# Nanobody binding to a response regulatory domain-containing protein

Target, a response regulatory domain-containing protein: MSPTLPGNTGLPCRLILVVEDEPTIREFLCEILEDEGFATQGVPTADEALVFIDRHPEQVRLLLTDITMPGTLNGAGLANRVRERWPAMPVLVMSGYETPQSSGIRYPVSFIRKPWTIGQILDSVGDALKPEGGRLQ

Starting nanobody, numbered sequentially along its chain: QVQLQESGGGLVQPGGSLRLSCAASGDVFSIYLMGWYRQSPGKQRELVATISRRGRTNHVYSVKGRFTISRENAKNAWYLQMNSLKPEDTGVYYCHAMQDITHQSWGQGTQVTVSS

Co-folded model of the target and the binder:
């Protein structure tokens, strides 16, 4: 029995998982994305994000994560583990670092440097949801 | 440009209740997220609760079950109903509106004092 079809976020498809430890920013990100028609789920830590993805891997269409977060795992570590275990899941990282490699990320990811605007977030999310390489067509 | 004005603070006994009100004016349709923050003596300002444009609410753990954020769109107003107040809830409470990461508005603050 697949729990992903009838219990999905109330939309016909999958959600964006928003990982941000600052609750005001997390709720703001969810709001701007939902205002554009995306379903979202917010979590405050990388550890909680991994638990969510492990339980619902096909329900997550994009991981949007900050780099710096409390817990045993930061956002760079989260990105690495997600790309290793779920290589088809797009990852978009919000970071104060100049490059993804400067943050310790070892795989290709989409990247937004802080500070960002609503427009930059929405454009980057749209781009991250496009298939990589030959799937852009 | 959003202007915020709080009211409803005061002195209350432990276990009592207060209702804080925030009235917003100006470019109110650009607000994505509304919050209530508080600043206790000797501490940094901290989030208490948020309500989004779509009505999604969030409350920090220390106030869950005791405080409720709500809004009244017809009045461009948001409220914090505070029940079962504790001395630890004492502080200055600020209404907060977020239009963008770099465009945030604050009220002047209203004092809440819970004393035994």
């Amino acid at each position: 029995m697949s729990p992903t079809l009838p219990g999905n976020t109330g939309l016909p498809c999958r959600l964006i998982l928003v990982v941000e430890d600052e609750p005001t920013i997390r709720e703001f990100l969810c709001e701007i994305l939902e205002d554009e028609g995306f379903a979202t789920q917010g979590v405050p830590t990388a550890d909680e994000a991994l638990v969510f993805i492990d339980r619902h891997p096909e329900q997550v269409r994009l991981l949007l994560t900050d780099i710096t977060m409390p817990g045993t795992l930061n956002g760079a570590g989260l990105a690495n583990r997600v790309r290793e275990r779920w290589p088809a899941m797009p990852v978009l990282v919000m970071s104060g670092y100049e490059t993804p490699q400067s943050s310790g990320i070892r795989y290709p990811v989409s990247f937004i440097r802080k500070p960002w605007t609503i427009g930059q977030i929405l454009d980057s999310v749209g781009d991250a949801l496009k298939p990589e390489g030959g799937r852009l067509q | 440009q959003v202007q915020l004005q709080e009211s409803g603070g005061g002195l209350v006994q432990p276990g009592g209740s207060l209702r804080l009100s925030c009235a917003a004016s100006g470019d109110v349709f650009s607000i994505y997220l509304m919050g209530w923050y508080r600043q206790s003596p000797g501490k940094q300002r901290e989030l208490v609760a948020t309500i989004s444009r779509r009505g999604r609410t969030n409350h920090v753990y220390s106030v869950k079950g005791r405080f409720t954020i709500s809004r009244e769109n017809a009045k461009n107003a948001w409220y914090l109903q505070m029940n079962s107040l504790k001395p630890e809830d004492t502080g200055v409470y600020y209404c907060h509106a977020m239009q963008d990461i770099t465009h945030q508005s604050w009220g002047q603050g209203t004092q809440v004092t819970v004393s035994s």

All structures and changes in binding described here were computed, and none was checked by experiment.

## CDR2 and the target helix

The first mutant carried N58Y in CDR2, and predicted affinity increased. The asparagine had rested against target E27 alone, whereas the tyrosine kept that contact and also reached target P23. Aromatic rings pack well against proline, which probably explains the gain. This mutant became the incumbent, the design to beat.

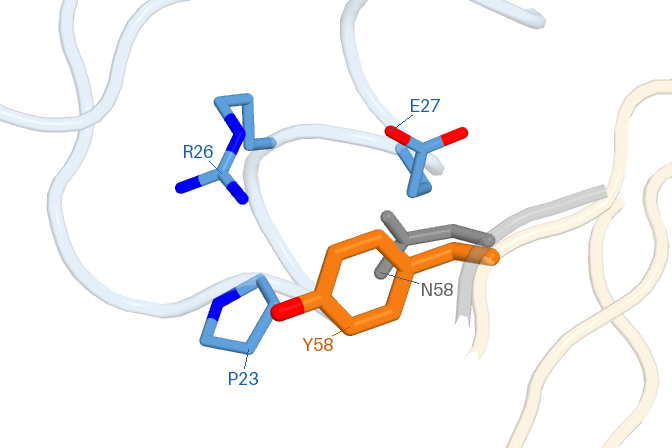
N58Y beside target P23, R26 and E27, with the old side chain in gray, the new one in orange and target residues in blue. Only one of the repeated predictions is pictured each time, with dashes for its possible hydrogen bonds; a bond that most other predictions lack is treated as absent in the text.

Combining R53D and R54Y in CDR2 had a strongly negative predicted effect. Both arginines had made backbone hydrogen bonds with target E31, and R53 had a salt bridge to target D35. D53 instead put a negative charge near E31, while Y54 left target E31 and E34 to pack and hydrogen-bond with D35. Charge repulsion and the lost bonds were both plausible causes.

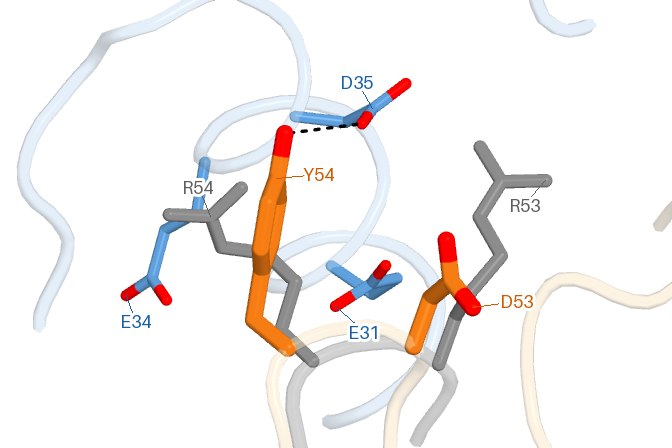
R53D and R54Y with target E31, E34 and D35.

## CDR1 and CDR3 at the nonpolar patch

With Y32N in CDR1 and I101D in CDR3, the design ranked far below the incumbent. Binder Y32 had covered target F28, E31, I32, D35 and I118, and binder I101 had lain against target I25 and W116. The mutant could not be placed reliably, so its contacts were unknown. Small polar side chains probably suited this largely nonpolar surface poorly, though neither substitution was tested alone.

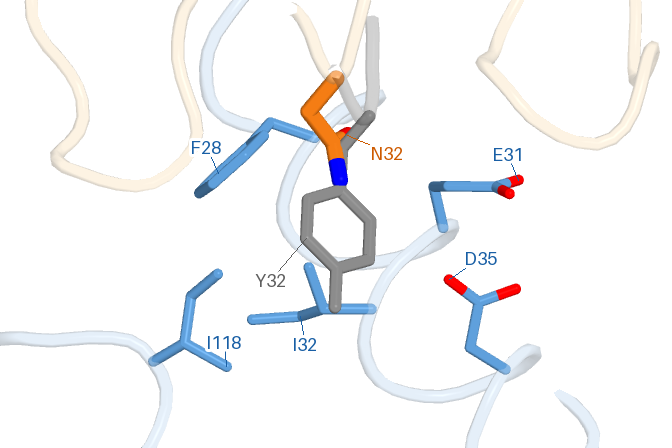
Y32N with target F28, E31, I32, D35 and I118.

## CDR2 along the helix, with changes in CDR3

Y58D in CDR2, paired with Q99A in CDR3, was computed to be highly unfavorable. The aspartate gave up the tyrosine's packing on target P23 and E27 and brought its own negative charge close to E27. Binder position 99 only grazed target F28 and I118 before and after, making Y58D the likelier cause.

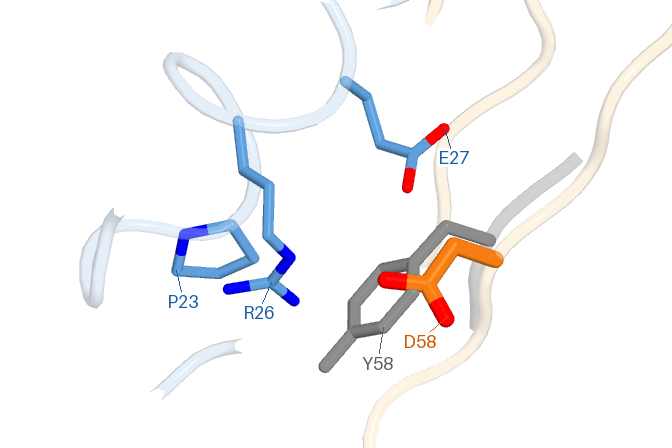
Y58D with target P23, R26 and E27.

Predicted affinity decreased when Y58E was combined with D100T in CDR3. Binder E58 still touched target E27, but set like charges together and lost target P23. T100 largely withdrew from target I118, where the aspartate had packed. Binder M98 and I101 gained contacts with target T24 and F28, respectively, apparently without making up the loss. An acid at position 58 had again accompanied a decline.

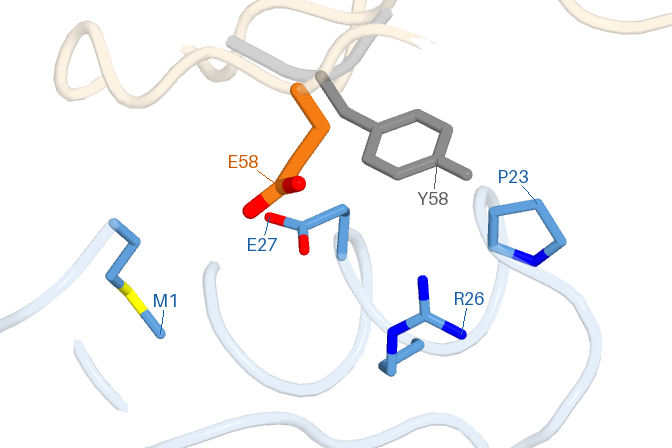
Y58E with target M1, P23, R26 and E27.

The CDR2 double mutant R54I and R56Y scored far below the incumbent. Binder R54 had packed against target E31 and E34 and made a backbone hydrogen bond with E31, but isoleucine scarcely reached either. Binder R56 had formed salt bridges to target E27 and E34 and a hydrogen bond to target T40, whereas tyrosine merely leaned on E34. The acidic surface probably missed the two positive charges.

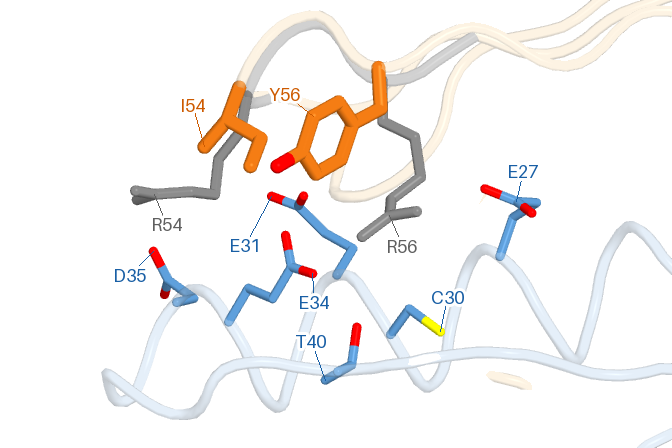
R54I and R56Y with target E27, C30, E31, E34, D35 and T40.

## CDR3 and the target segment around I118

D100E and H103L, both in CDR3, together ranked higher than the incumbent. Binder D100 had packed only on target I118. Glutamate, one methylene longer, also reached target T117 and hydrogen-bonded to the I118 backbone. Binder position 103 had no lasting target contact as either residue, so the contacts pointed to D100E, although it was never isolated. Both substitutions joined N58Y in the new incumbent.

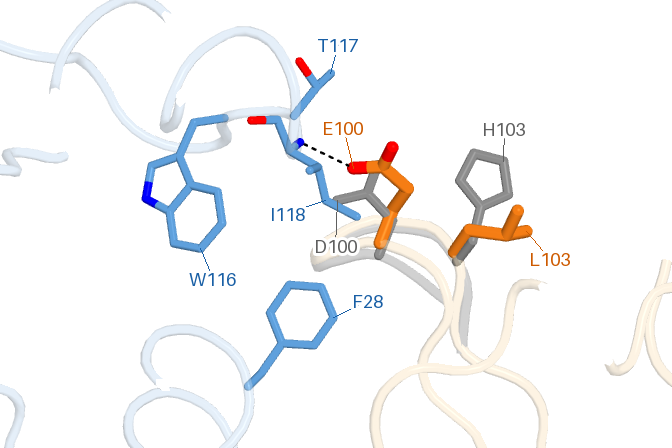
D100E and H103L with target F28, W116, T117 and I118.

## CDR1 and CDR2 around target E31

S52K in CDR2 caused a large decrease in predicted affinity. The serine had packed against target E31 and hydrogen-bonded to it. Lysine lost that bond but packed on target E27 and E31 and formed salt bridges with target E27 and E34, while binder R54 stopped packing on E31. Despite its complementary charge, the long side chain may have crowded a site that fitted serine closely.

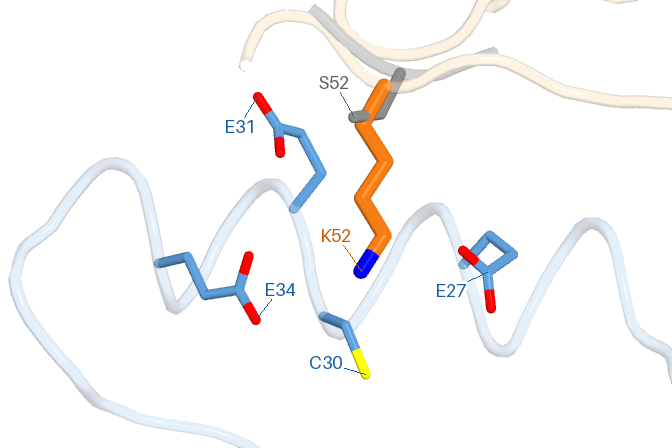
S52K with target E27, C30, E31 and E34.

Y32R in CDR1 together with I101M in CDR3 left predicted affinity about unchanged. Binder R32 kept target F28 and I118 and formed a salt bridge with target D35, but no longer packed on target E31 or I32. Methionine retained target W116 and exchanged target I25 for K114 and P115. Binder R53 lost its backbone hydrogen bond with E31. Gains and losses seemed to cancel, and the incumbent stayed.

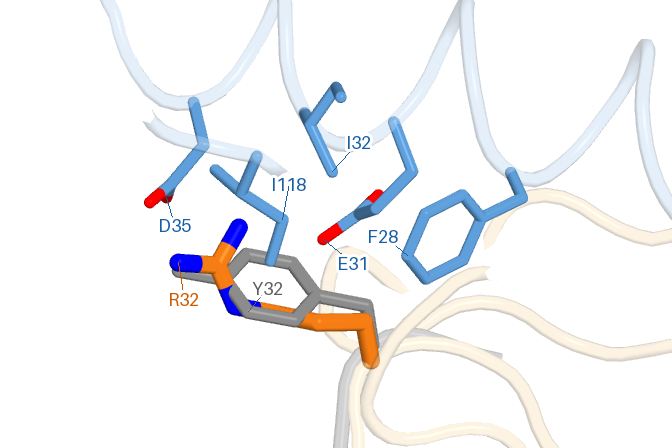
Y32R with target F28, E31, I32, D35 and I118.

The predicted effect of R54K in CDR2 was neutral, so it was not adopted. Lysine preserved the arginine's backbone hydrogen bond and packing with target E31, and traded packing on target E34 for a hydrogen bond to that residue's backbone. Either long, basic side chain appeared to serve here.

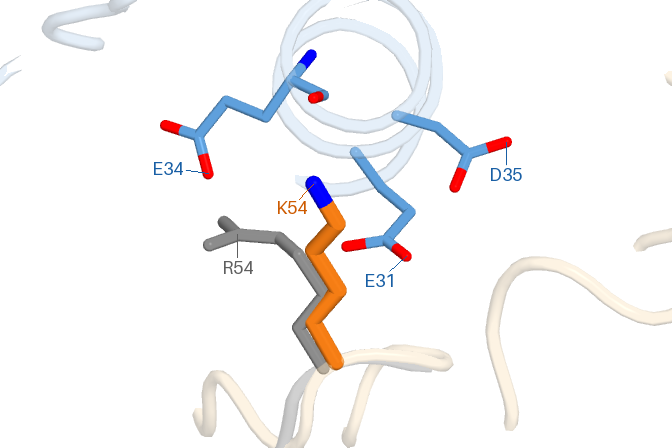
R54K with target E31, E34 and D35.

## CDR3 and CDR2 across the helix face

M98W in CDR3 was computed to be unfavorable. Methionine had packed on target F28, and tryptophan added target T24 and I25, so the contacts alone did not explain the decline. The rigid ring may have fitted less comfortably than the flexible methionine.

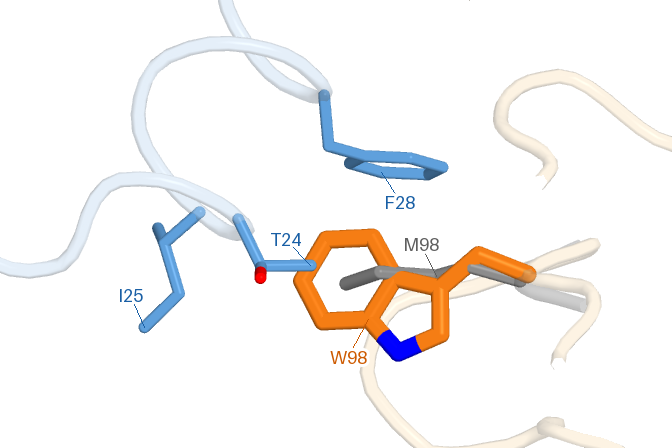
M98W with target T24, I25 and F28.

A mutant with S52N in CDR2 and T102W in CDR3 ranked lower than the incumbent. Asparagine reproduced the serine's hydrogen bond and packing with target E31, and tryptophan settled on target P115, which threonine had only brushed. However, binder R53 and R54 both lost their backbone hydrogen bonds with E31, and R54 its packing there. As with S52K, a larger residue at 52 may have displaced its neighbors, though T102W could also have contributed.

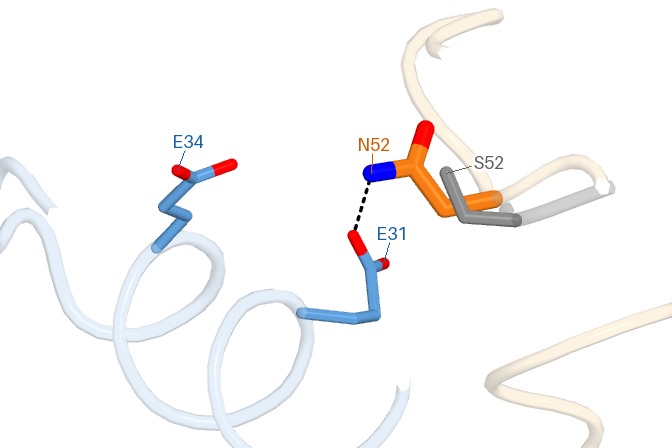
S52N with target E31 and E34.

Q99R in CDR3 scored level with the incumbent and was not kept. Glutamine and arginine alike made only glancing contact with target F28 and I118, so the added charge apparently found no partner.

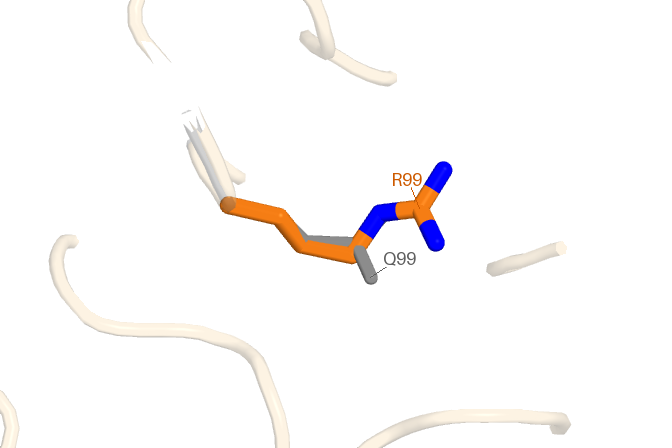
Q99R, with no target residue near enough to be drawn.

## CDR1 and CDR2 near target E27 and F28

Y32R on its own, in CDR1, made no appreciable difference to predicted affinity. Arginine retained the tyrosine's packing on target F28, I32 and I118, dropped target E31 and formed a salt bridge with target D35. Binder R53 again lost its backbone hydrogen bond with E31. The arginine's long aliphatic stem probably stood in for the ring. The result also suggested that I101M had been roughly neutral in the earlier pair. The incumbent kept Y32.

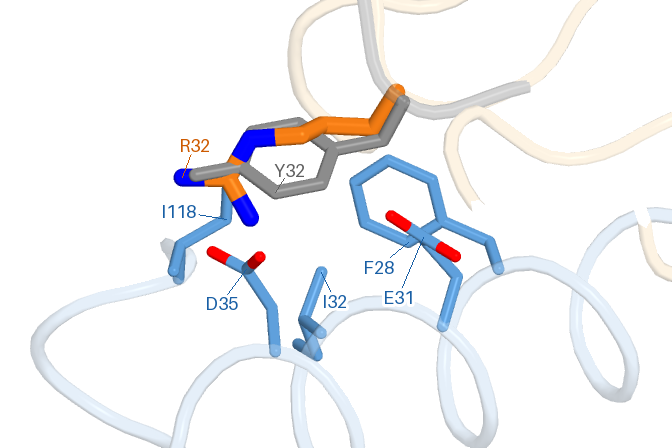
Y32R with target F28, E31, I32, D35 and I118.

For T50K in CDR2, the predicted effect was strongly negative. Threonine had lightly touched target T24 and E27, and lysine made only marginal contact with E27. Binder R56 gained a salt bridge to target E31, but binder L47 lost target P23, and binder Y58 lost both P23 and E27. The longer side chain probably pushed this edge of the interface apart.

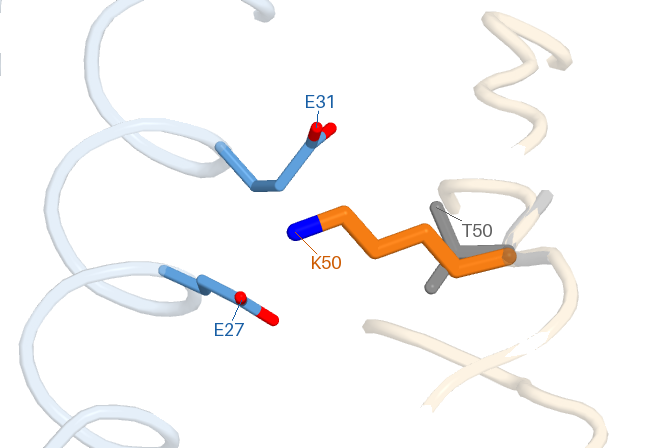
T50K with target E27 and E31, showing the old binder laid onto the new pose.

Y32F in CDR1 ranked alongside the incumbent and did not replace it. Phenylalanine packed on the same target residues as tyrosine: F28, E31, I32, D35 and I118. The hydroxyl group therefore seemed dispensable.

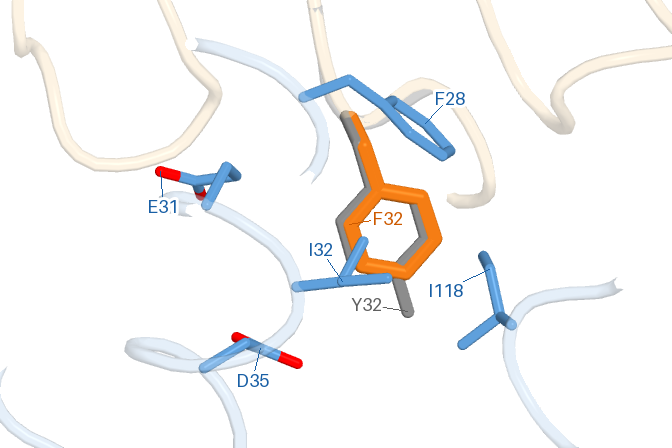
Y32F with target F28, E31, I32, D35 and I118.

## The resulting interface

The best design carried N58Y, D100E and H103L. It ranked far above the starting nanobody, and its interface was predicted with confidence.

Final sequence: QVQLQESGGGLVQPGGSLRLSCAASGDVFSIYLMGWYRQSPGKQRELVATISRRGRTYHVYSVKGRFTISRENAKNAWYLQMNSLKPEDTGVYYCHAMQEITLQSWGQGTQVTVSS

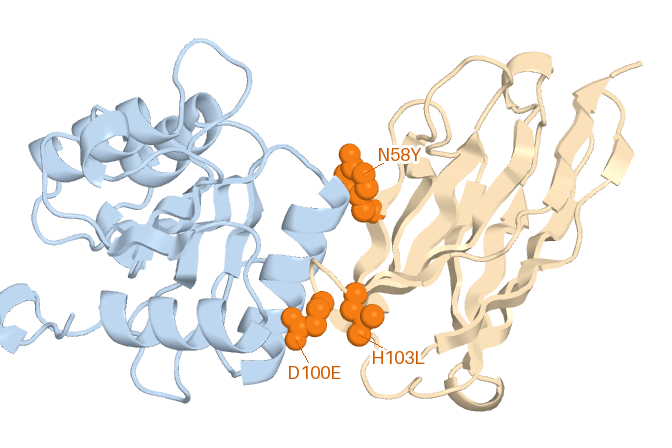
The whole final complex, with the target in pale blue, the binder in pale orange and side chains that differ from the start as orange spheres.

## What the target wants from a binder

Along the acidic helix face, the predictions favored a basic CDR2. Binder R53 and R54 made backbone hydrogen bonds with target E31, and R56 paired with target E34; lysine served equally at 54. Tyrosine was preferred at binder position 58, against target P23 and E27. Binder L33 and the framework residues Y37 and L47 also contacted this end of the helix, but were never varied.

Over the nonpolar patch around target F28 and I118, the predictions favored a large side chain at binder position 32, whether tyrosine, phenylalanine or arginine. Methionine suited position 98, and isoleucine or methionine suited 101, beside target W116. Glutamate at 100, introduced with L103, reached the target I118 backbone. Position 99 appeared to contribute little.

The predictions disfavored mutants with acids at binder positions 53 or 58, the joint loss of positive charge at 54 and 56, and small polar residues at 32 and 101 together. They also disfavored added bulk at 50, 52 and 98, even where it brought new packing or salt bridges.